Designing a nanobody against a Marinobacterium PepSY domain

The target is a PepSY domain-containing protein from an unclassified Marinobacterium.

Target sequence: MPSNAGENLSQREARELLESGHILSLSELHGRHAETFTGKILDLELERKDGKLIYEFEVLGSDGEVREYYIDAASGELLEEKLED

Starting nanobody, numbered sequentially rather than by an antibody scheme: DVQLVESGGGSVQAGGSLRLSCAASGKTIEILFGGWFRQAPGKEREGVAAGFSDSGRTYYADSVKGRFTVSLDNAENTVYLQMNSLKPEDTALYYCAALIEPDDEDSDFRATAYWGQGTQVTVSS

Structure prediction before any mutation:
Amino acid sequence: MPSNAGENLSQREARELLESGHILSLSELHGRHAETFTGKILDLELERKDGKLIYEFEVLGSDGEVREYYIDAASGELLEEKLED
Amino acid sequence: DVQLVESGGGSVQAGGSLRLSCAASGKTIEILFGGWFRQAPGKEREGVAAGFSDSGRTYYADSVKGRFTVSLDNAENTVYLQMNSLKPEDTALYYCAALIEPDDEDSDFRATAYWGQGTQVTVSS
């Protein structure tokens, strides 16, 4: 079976998609999810998985827990939130 | 290998001003998001201000709005915090944090957070 891991996009691909309006920028996503991102962003990736473009954020919350957030890069929809511990 | 180095901290009388700088060392990098946190002794670390490189959008804690200004200069790979009308309550260790990616178009799009060592700000009444 093939791996379920997504494939990361290159920096060039990400820039092209941003400039063409196919995906939302970091500041747009932060504005739409301000309550979700009350903590500190530790890491950010852009990947293609299951036919979708996905931003994956790792965020350290004020409670000391690290959570992963998977957001549809085109629509800004939060797809999944999970605790890394 | 990226390192963040803060400078500009110090002691000042209430009502005074300070400007903090946070320089990112490293080859061919880009700061996507840069900001400042602070921690007073015995208190939780809190976010102070942050700026985004893509839009220039900024965010401020309510306690510092109108007094502090964050800015981000990717030509100098530096994040700044202008602190005006300082109060004793602003006394804290101030940390820079930045979400940084390599400036290499063929690399995977991935940005990682880096933290500075902190610079002390002390405001006396």
């Amino acid at each position: 079976m093939p791996s379920n891991a997504g494939e990361n996009l290159s920096q060039r691909e990400a820039r092209e998609l941003l400039e063409s309006g196919h995906i939302l920028s970091l500041s747009e996503l932060h504005g739409r999810h301000a309550e979700t991102f009350t903590g500190k962003i530790l890491d950010l990736e852009l990947e293609r998985k299951d036919g979708k473009l996905i931003y994956e954020f790792e965020v350290l919350g004020s409670d000391g827990e690290v959570r992963e957030y998977y957001i549809d890069a085109a629509s800004g929809e939060l797809l999944e939130e999970k605790l890394e511990d | 290998d990226v390192q963040l180095v803060e400078s500009g901290g110090g002691s000042v009388q209430a009502g005074g001003s300070l400007r903090l700088s946070c320089a990112a060392s490293g080859k061919t990098i880009e700061i996507l998001f840069g900001g400042w946190f602070r921690q007073a002794p015995g208190k939780e670390r809190e976010g102070v201000a942050a700026g985004f490189s893509d839009s220039g959008r900024t965010y401020y804690a309510d306690s510092v709005k109108g007094r502090f200004t964050v800015s981000l200069d990717n030509a100098e790979n530096t994040v700044y915090l202008q602190m005006n009308s300082l109060k004793p309550e602003d006394t804290a260790l101030y940390y820079c944090a930045a979400l940084i990616e390599p400036d290499d178009e063929d690399s995977d799009f991935r940005a990682t957070a880096y933290w500075g060592q902190g610079t002390q700000v002390t405001v006396s009444s």

All structures and binding outcomes here are computed predictions, not laboratory measurements.

1. Problem: In the starting design, our current lead, CDR3 residues Glu105 and Asp106 form salt bridges with target Arg12. Does Glu105→Tyr + Asp106→Glu help or hurt? Solution: It is predicted to hurt, and no reliable pose emerges. Tyrosine's bulk or the longer acid at 106 may unsettle the loop.

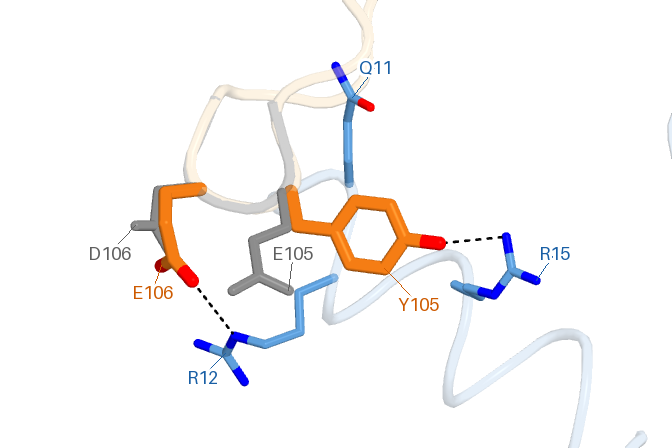
Glu105→Tyr + Asp106→Glu near target Gln11, Arg12 and Arg15, with old side chains gray, new ones orange and target residues blue. Throughout, dashed lines are the polar contacts of just the one model drawn; the text goes by what most predictions agree on, which may be fewer bonds.

2. Problem: Phe52 in CDR2 rests against target Leu26, Ser27 and His30. In CDR3, Arg110 pairs with target Asp43 and Glu45, and Ala111 bonds backbone to backbone with target Leu44. Following Phe52→Met + Arg110→Gln + Ala111→Leu, how does binding compare? Solution: It is predicted to be far worse, with the pose uncertain. Losing a positive charge beside two acids is one plausible cause.

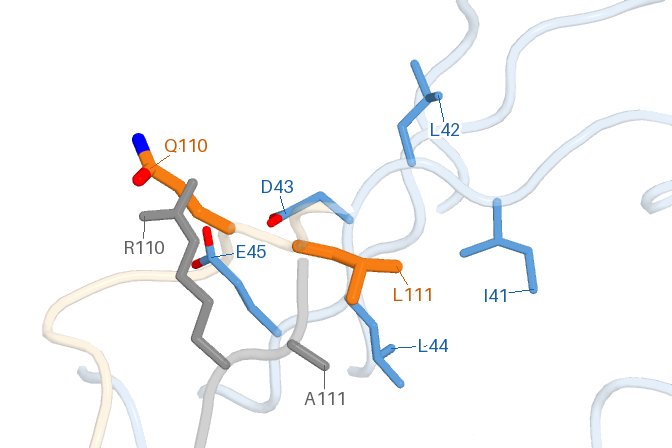
Arg110→Gln + Ala111→Leu overlaid on the earlier pose, beside target Ile41 to Glu45.

3. Problem: Asp54 in CDR2 hydrogen-bonds to target Ser25, Ser27 and the Leu26–Ser27 backbone, Asp108 touches target Asn8, and Arg110 bridges the target's acids. Does binding get worse or better with Asp54→Glu + Asp108→Asn + Arg110→Gln? Solution: Much worse, most likely, and the binder cannot be placed confidently. Glutamate may overshoot aspartate's close partners, while glutamine again removes the charge.

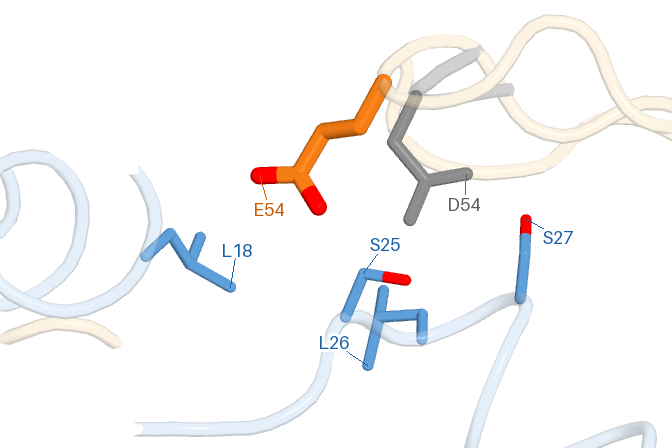
Asp54→Glu near target Leu18, Ser25, Leu26 and Ser27.

4. Problem: Asp54 and its neighbor Ser55 both hydrogen-bond to target Ser27. If Asp54→Phe + Ser55→Gly were the only change, would binding remain the same? Solution: No, predicted binding falls sharply, leaving no dependable pose. Neither replacement has a side chain that could maintain those bonds.

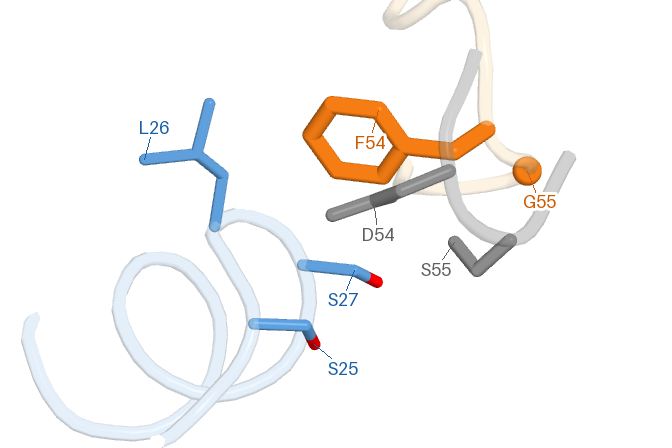
Asp54→Phe + Ser55→Gly near target Ser25, Leu26 and Ser27.

5. Problem: Asp106 pairs with target Arg12, while Phe109 in CDR3 nestles among target Gln11, Ala14, Leu44, Glu45 and Leu46. Should I worry that Asp106→Asn + Phe109→Leu might wreck binding? Solution: Yes, binding is predicted to worsen greatly, and the pose is unresolved. Asparagine lacks the charge, and leucine may underfill the ring's space.

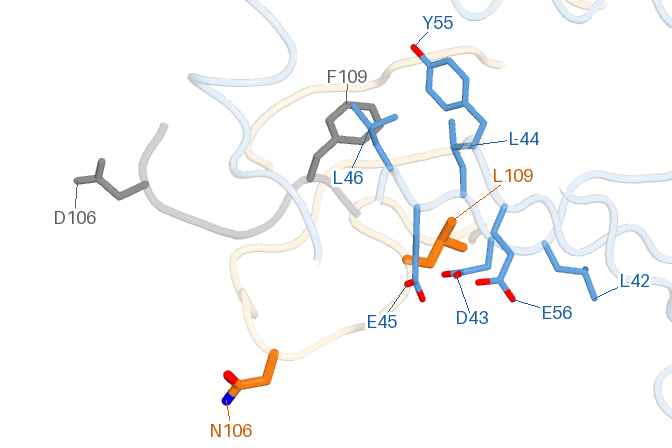
Asp106→Asn + Phe109→Leu overlaid on the earlier pose, with target Leu42 to Leu46, Tyr55 and Glu56.

6. Problem: Phe33 in CDR1 grazes target Leu26, and Phe109 packs between the target's helix and strand. Say whether Phe33→Tyr + Phe109→Leu hurts or helps. Solution: It hurts badly in the prediction, again without a trustworthy pose. Leu109 features in both this trial and the previous one, suggesting that the ring matters, though neither isolates it.

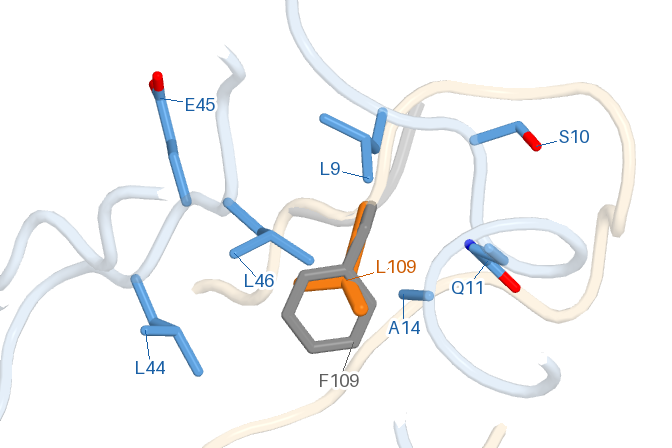
Phe109→Leu among target Leu9, Gln11, Ala14, Leu44 and Leu46.

7. Problem: Glu101 in CDR3 lies against target Gln11, which Phe109 also touches. Does Glu101→Leu + Phe109→Tyr help or hurt? Solution: It is predicted to help greatly, and this becomes the current lead. Leu101 still meets target Gln11. Tyr109 stops packing against target Leu44 and Glu45 but adds a backbone bond to Leu46, and binder Tyr59 gains a hydrogen bond to target His30. A reseated ring or one less acid in an acidic loop could be responsible.

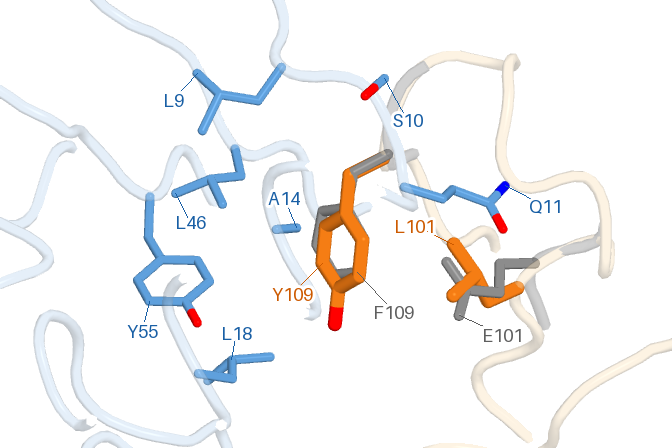
Glu101→Leu + Phe109→Tyr near target Leu9, Gln11, Ala14, Leu46 and Tyr55.

8. Problem: Phe52 covers target Leu26, Ser27 and His30, Leu99 in CDR3 contacts target Ile41 and Leu44, and Leu101 meets target Gln11. Following Phe52→Met + Leu99→Ile + Leu101→Ile, how does binding compare with the current lead? Solution: Predicted binding is worse. Met52 and Ile101 keep their partners, but Ile99 loses target Leu44 and Asp54 loses its bond to target Ser25. Isoleucine's earlier branching may shorten its reach at 99.

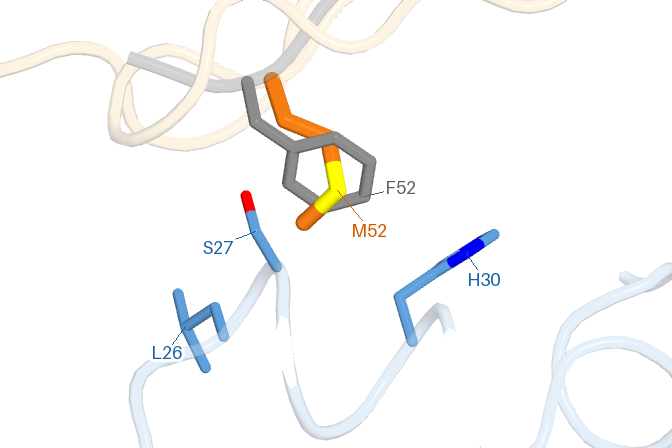
Phe52→Met beside target Leu26, Ser27 and His30.

9. Problem: Arg57 in CDR2 bonds to target Ser27's backbone, Leu101 touches target Gln11, and Tyr109 packs against target Gln11, Ala14 and Leu46. Does binding get worse or better with Arg57→Lys + Leu101→Val + Tyr109→Asp? Solution: Far worse, most likely, with no credible pose. A small charged side chain probably suits the largely nonpolar site at 109 poorly.

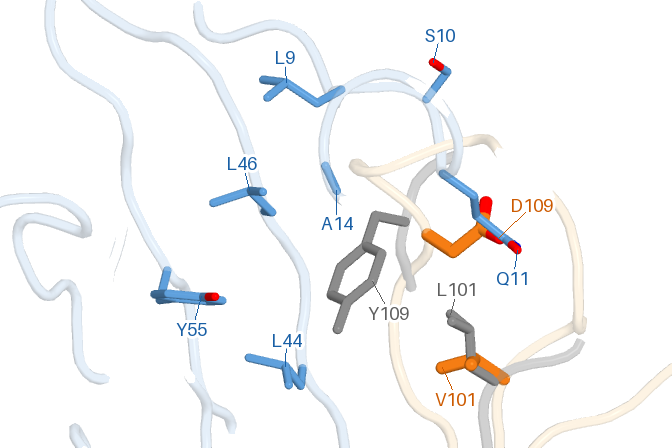
Leu101→Val + Tyr109→Asp overlaid on the earlier pose, near target Gln11, Ala14, Leu44 and Leu46.

10. Problem: Leu99 contacts target Ile41 and Leu44, and Arg110 bridges target Asp43 and Glu45. With only Leu99→Tyr + Arg110→Lys, would binding remain the same? Solution: No, it is expected to drop steeply. Tyr99 adds hydrogen bonds to the target backbone from Ile41 to Asp43, but Lys110 reaches only Glu45. Extra contacts need not mean a better fit: tyrosine may crowd the strand, and lysine lacks arginine's broad charged tip.

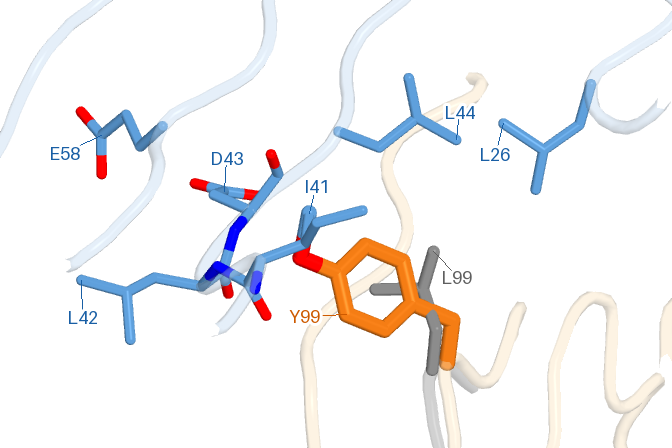
Leu99→Tyr beside target Leu26 and Ile41 to Leu44.

11. Problem: Phe52 lies against target Leu26, Ser27 and His30, while Leu101 and the Ser107 backbone meet target Gln11. Should I fear for binding with Phe52→Tyr + Leu101→Ile + Ser107→Gln? Solution: No, predicted binding stays about level, and the current lead stands. The Gln11 contacts persist. Tyr52 gains a hydrogen bond to target His30 as Tyr59 loses one, perhaps an even trade.

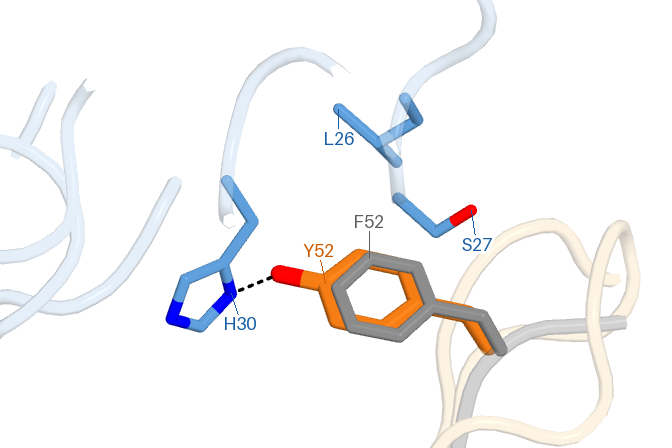
Phe52→Tyr beside target Leu26, Ser27 and His30.

12. Problem: Glu105 now forms salt bridges with target Arg12 and Arg15, and both it and Ser107 bond to the target's backbone. Say whether Glu105→Pro + Ser107→Gly hurts or helps. Solution: Neither, by prediction, so the current lead stays. The salt bridges vanish but backbone bonds to target Gln11 and Arg12 survive, suggesting that the main chain matters more here.

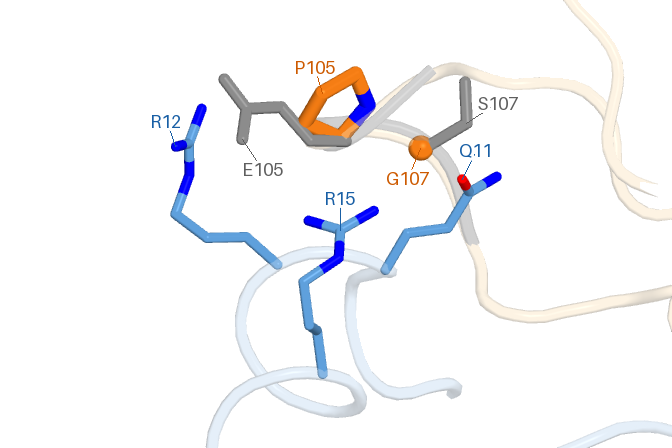
Glu105→Pro + Ser107→Gly near target Gln11, Arg12 and Arg15.

13. Problem: Ser55 bonds to target Ser27, and Glu105 and Asp106 both engage target Arg12. Does Ser55→Gly + Glu105→Asp + Asp106→Pro help or hurt? Solution: It is predicted to hurt severely, and no clear pose forms. Since Glu105's charge seems dispensable, suspicion falls on the lost Ser55 hydroxyl or on proline, which removes the acid at 106 and constrains the loop.

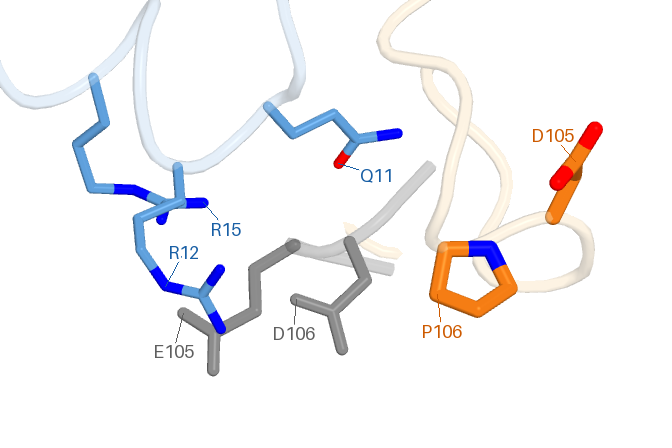
Glu105→Asp + Asp106→Pro overlaid on the earlier pose, near target Gln11, Arg12 and Arg15.

14. Problem: Ser107 bonds to target Gln11 through its backbone, and Thr112 in CDR3 only skims target Leu42 and Asp43. Following Ser107→Gly + Thr112→Lys, how does binding compare? Solution: It is predicted to be comparable, and the current lead is kept. Gly107 preserves the bond, and Lys112 seems too peripheral to exploit the nearby acid.

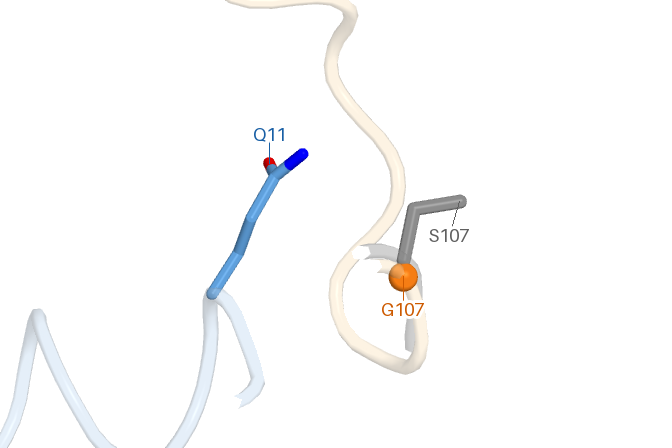
Ser107→Gly beside target Gln11.

15. Problem: Arg57 bonds to target Ser27, Arg110 pairs with target Asp43 and Glu45, and Ala113 in CDR3 lies along target Leu42, backbone to backbone. Does binding get worse or better with Arg57→Trp + Arg110→Gly + Ala113→Val? Solution: Much worse, most likely, with the pose in doubt. Glycine cannot make either salt bridge, although the two other substitutions may contribute.

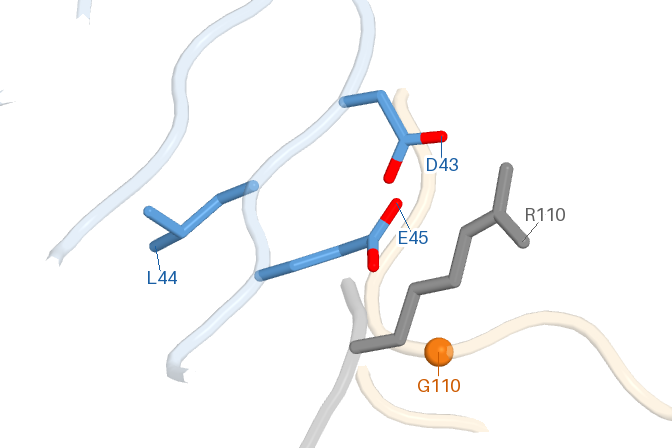
Arg110→Gly overlaid on the earlier pose, beside target Asp43, Leu44 and Glu45.

16. Problem: Leu32 in CDR1 brushes target Leu26 and Leu44, Tyr59 in CDR2 bonds to target His30, and Ala111 to target Leu44's backbone. With only Leu32→Arg + Tyr59→Glu + Ala111→Val, would binding remain the same? Solution: No, it is predicted to decrease. Val111 adds packing against target Leu44, but Arg32 and Leu99 lose touch with that residue, and Glu59 scarcely reaches target His30. A charge beside the target's leucines, or the missing ring at 59, may be the cost.

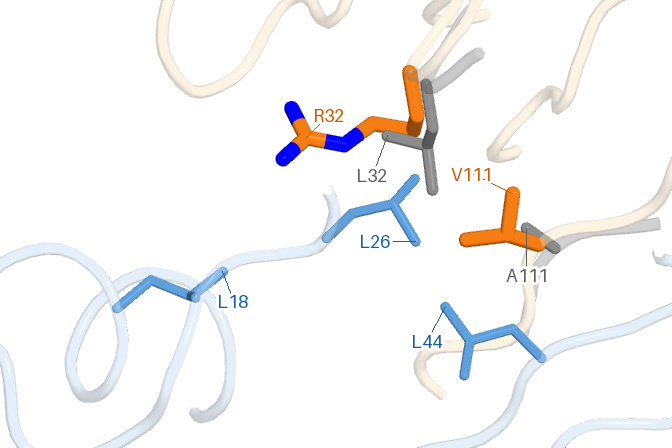
Leu32→Arg + Ala111→Val near target Leu18, Leu26 and Leu44.

17. Problem: Phe33 grazes target Leu26, Ser107 and Asp108 bond to target Gln11 through their backbones, and Asp108 touches target Asn8. Should I worry about Phe33→Ile + Ser107→Gly + Asp108→Pro? Solution: No, predicted binding improves, making this the current lead. Ile33 packs against target Leu26, while Gly107 and Pro108 retain the old contacts, though Glu105 loses its salt bridge to target Arg12. Gly107 appeared in neutral trials, so closer nonpolar packing or a loop stiffened by proline is the likelier explanation.

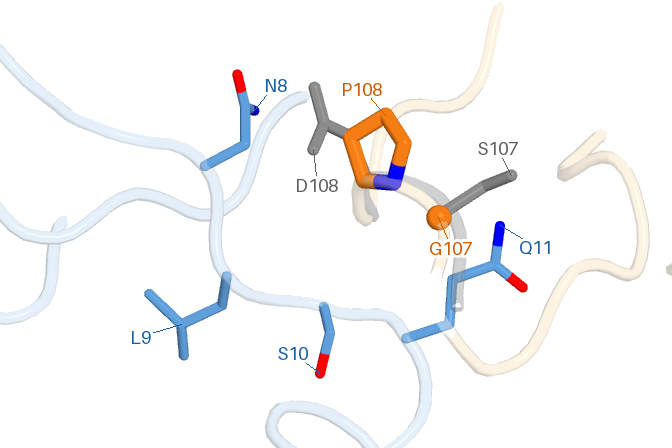
Ser107→Gly + Asp108→Pro beside target Asn8 to Gln11.

The best design carries Phe33→Ile + Glu101→Leu + Ser107→Gly + Asp108→Pro + Phe109→Tyr. It has a confidently modelled interface and is predicted to bind far better than the start.

Final sequence: DVQLVESGGGSVQAGGSLRLSCAASGKTIEILIGGWFRQAPGKEREGVAAGFSDSGRTYYADSVKGRFTVSLDNAENTVYLQMNSLKPEDTALYYCAALILPDDEDGPYRATAYWGQGTQVTVSS

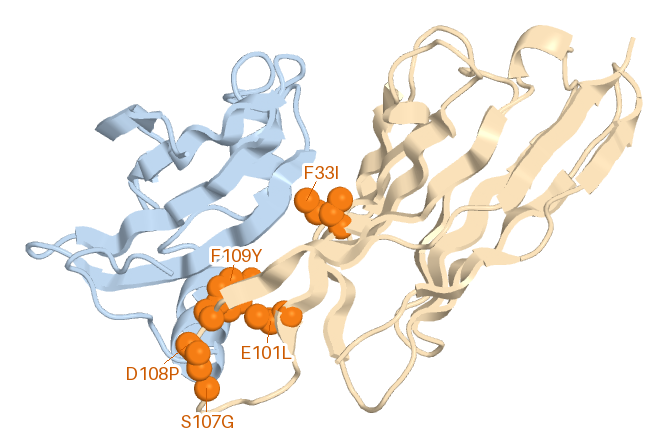
The whole final complex, with the target pale blue, the binder pale orange and side chains that differ from the start as orange spheres.

What does this target want? Substitutions always came in groups, so each preference is an inference. The predictions favor a CDR3 whose backbone bonds to target Leu9, Gln11 and Arg12 on one side and Leu42, Leu44 and Leu46 on the other. They favor an aromatic ring at binder position 109, arginine at 110 for target Asp43 and Glu45, aspartate at 106 for target Arg12, and leucine at 99 and 101. Around target Ser25 to His30, they favor the binder's short polar Asp54 and Ser55, rings at 52 and 59, and nonpolar Leu32 and Ile33.

Binder positions 107 and 112 look tolerant, and proline is accepted at 105 and 108. The predictions argue against shrinking or charging the side chain at 109, replacing Arg110 even with lysine, or altering Asp54 or Asp106, even to glutamate.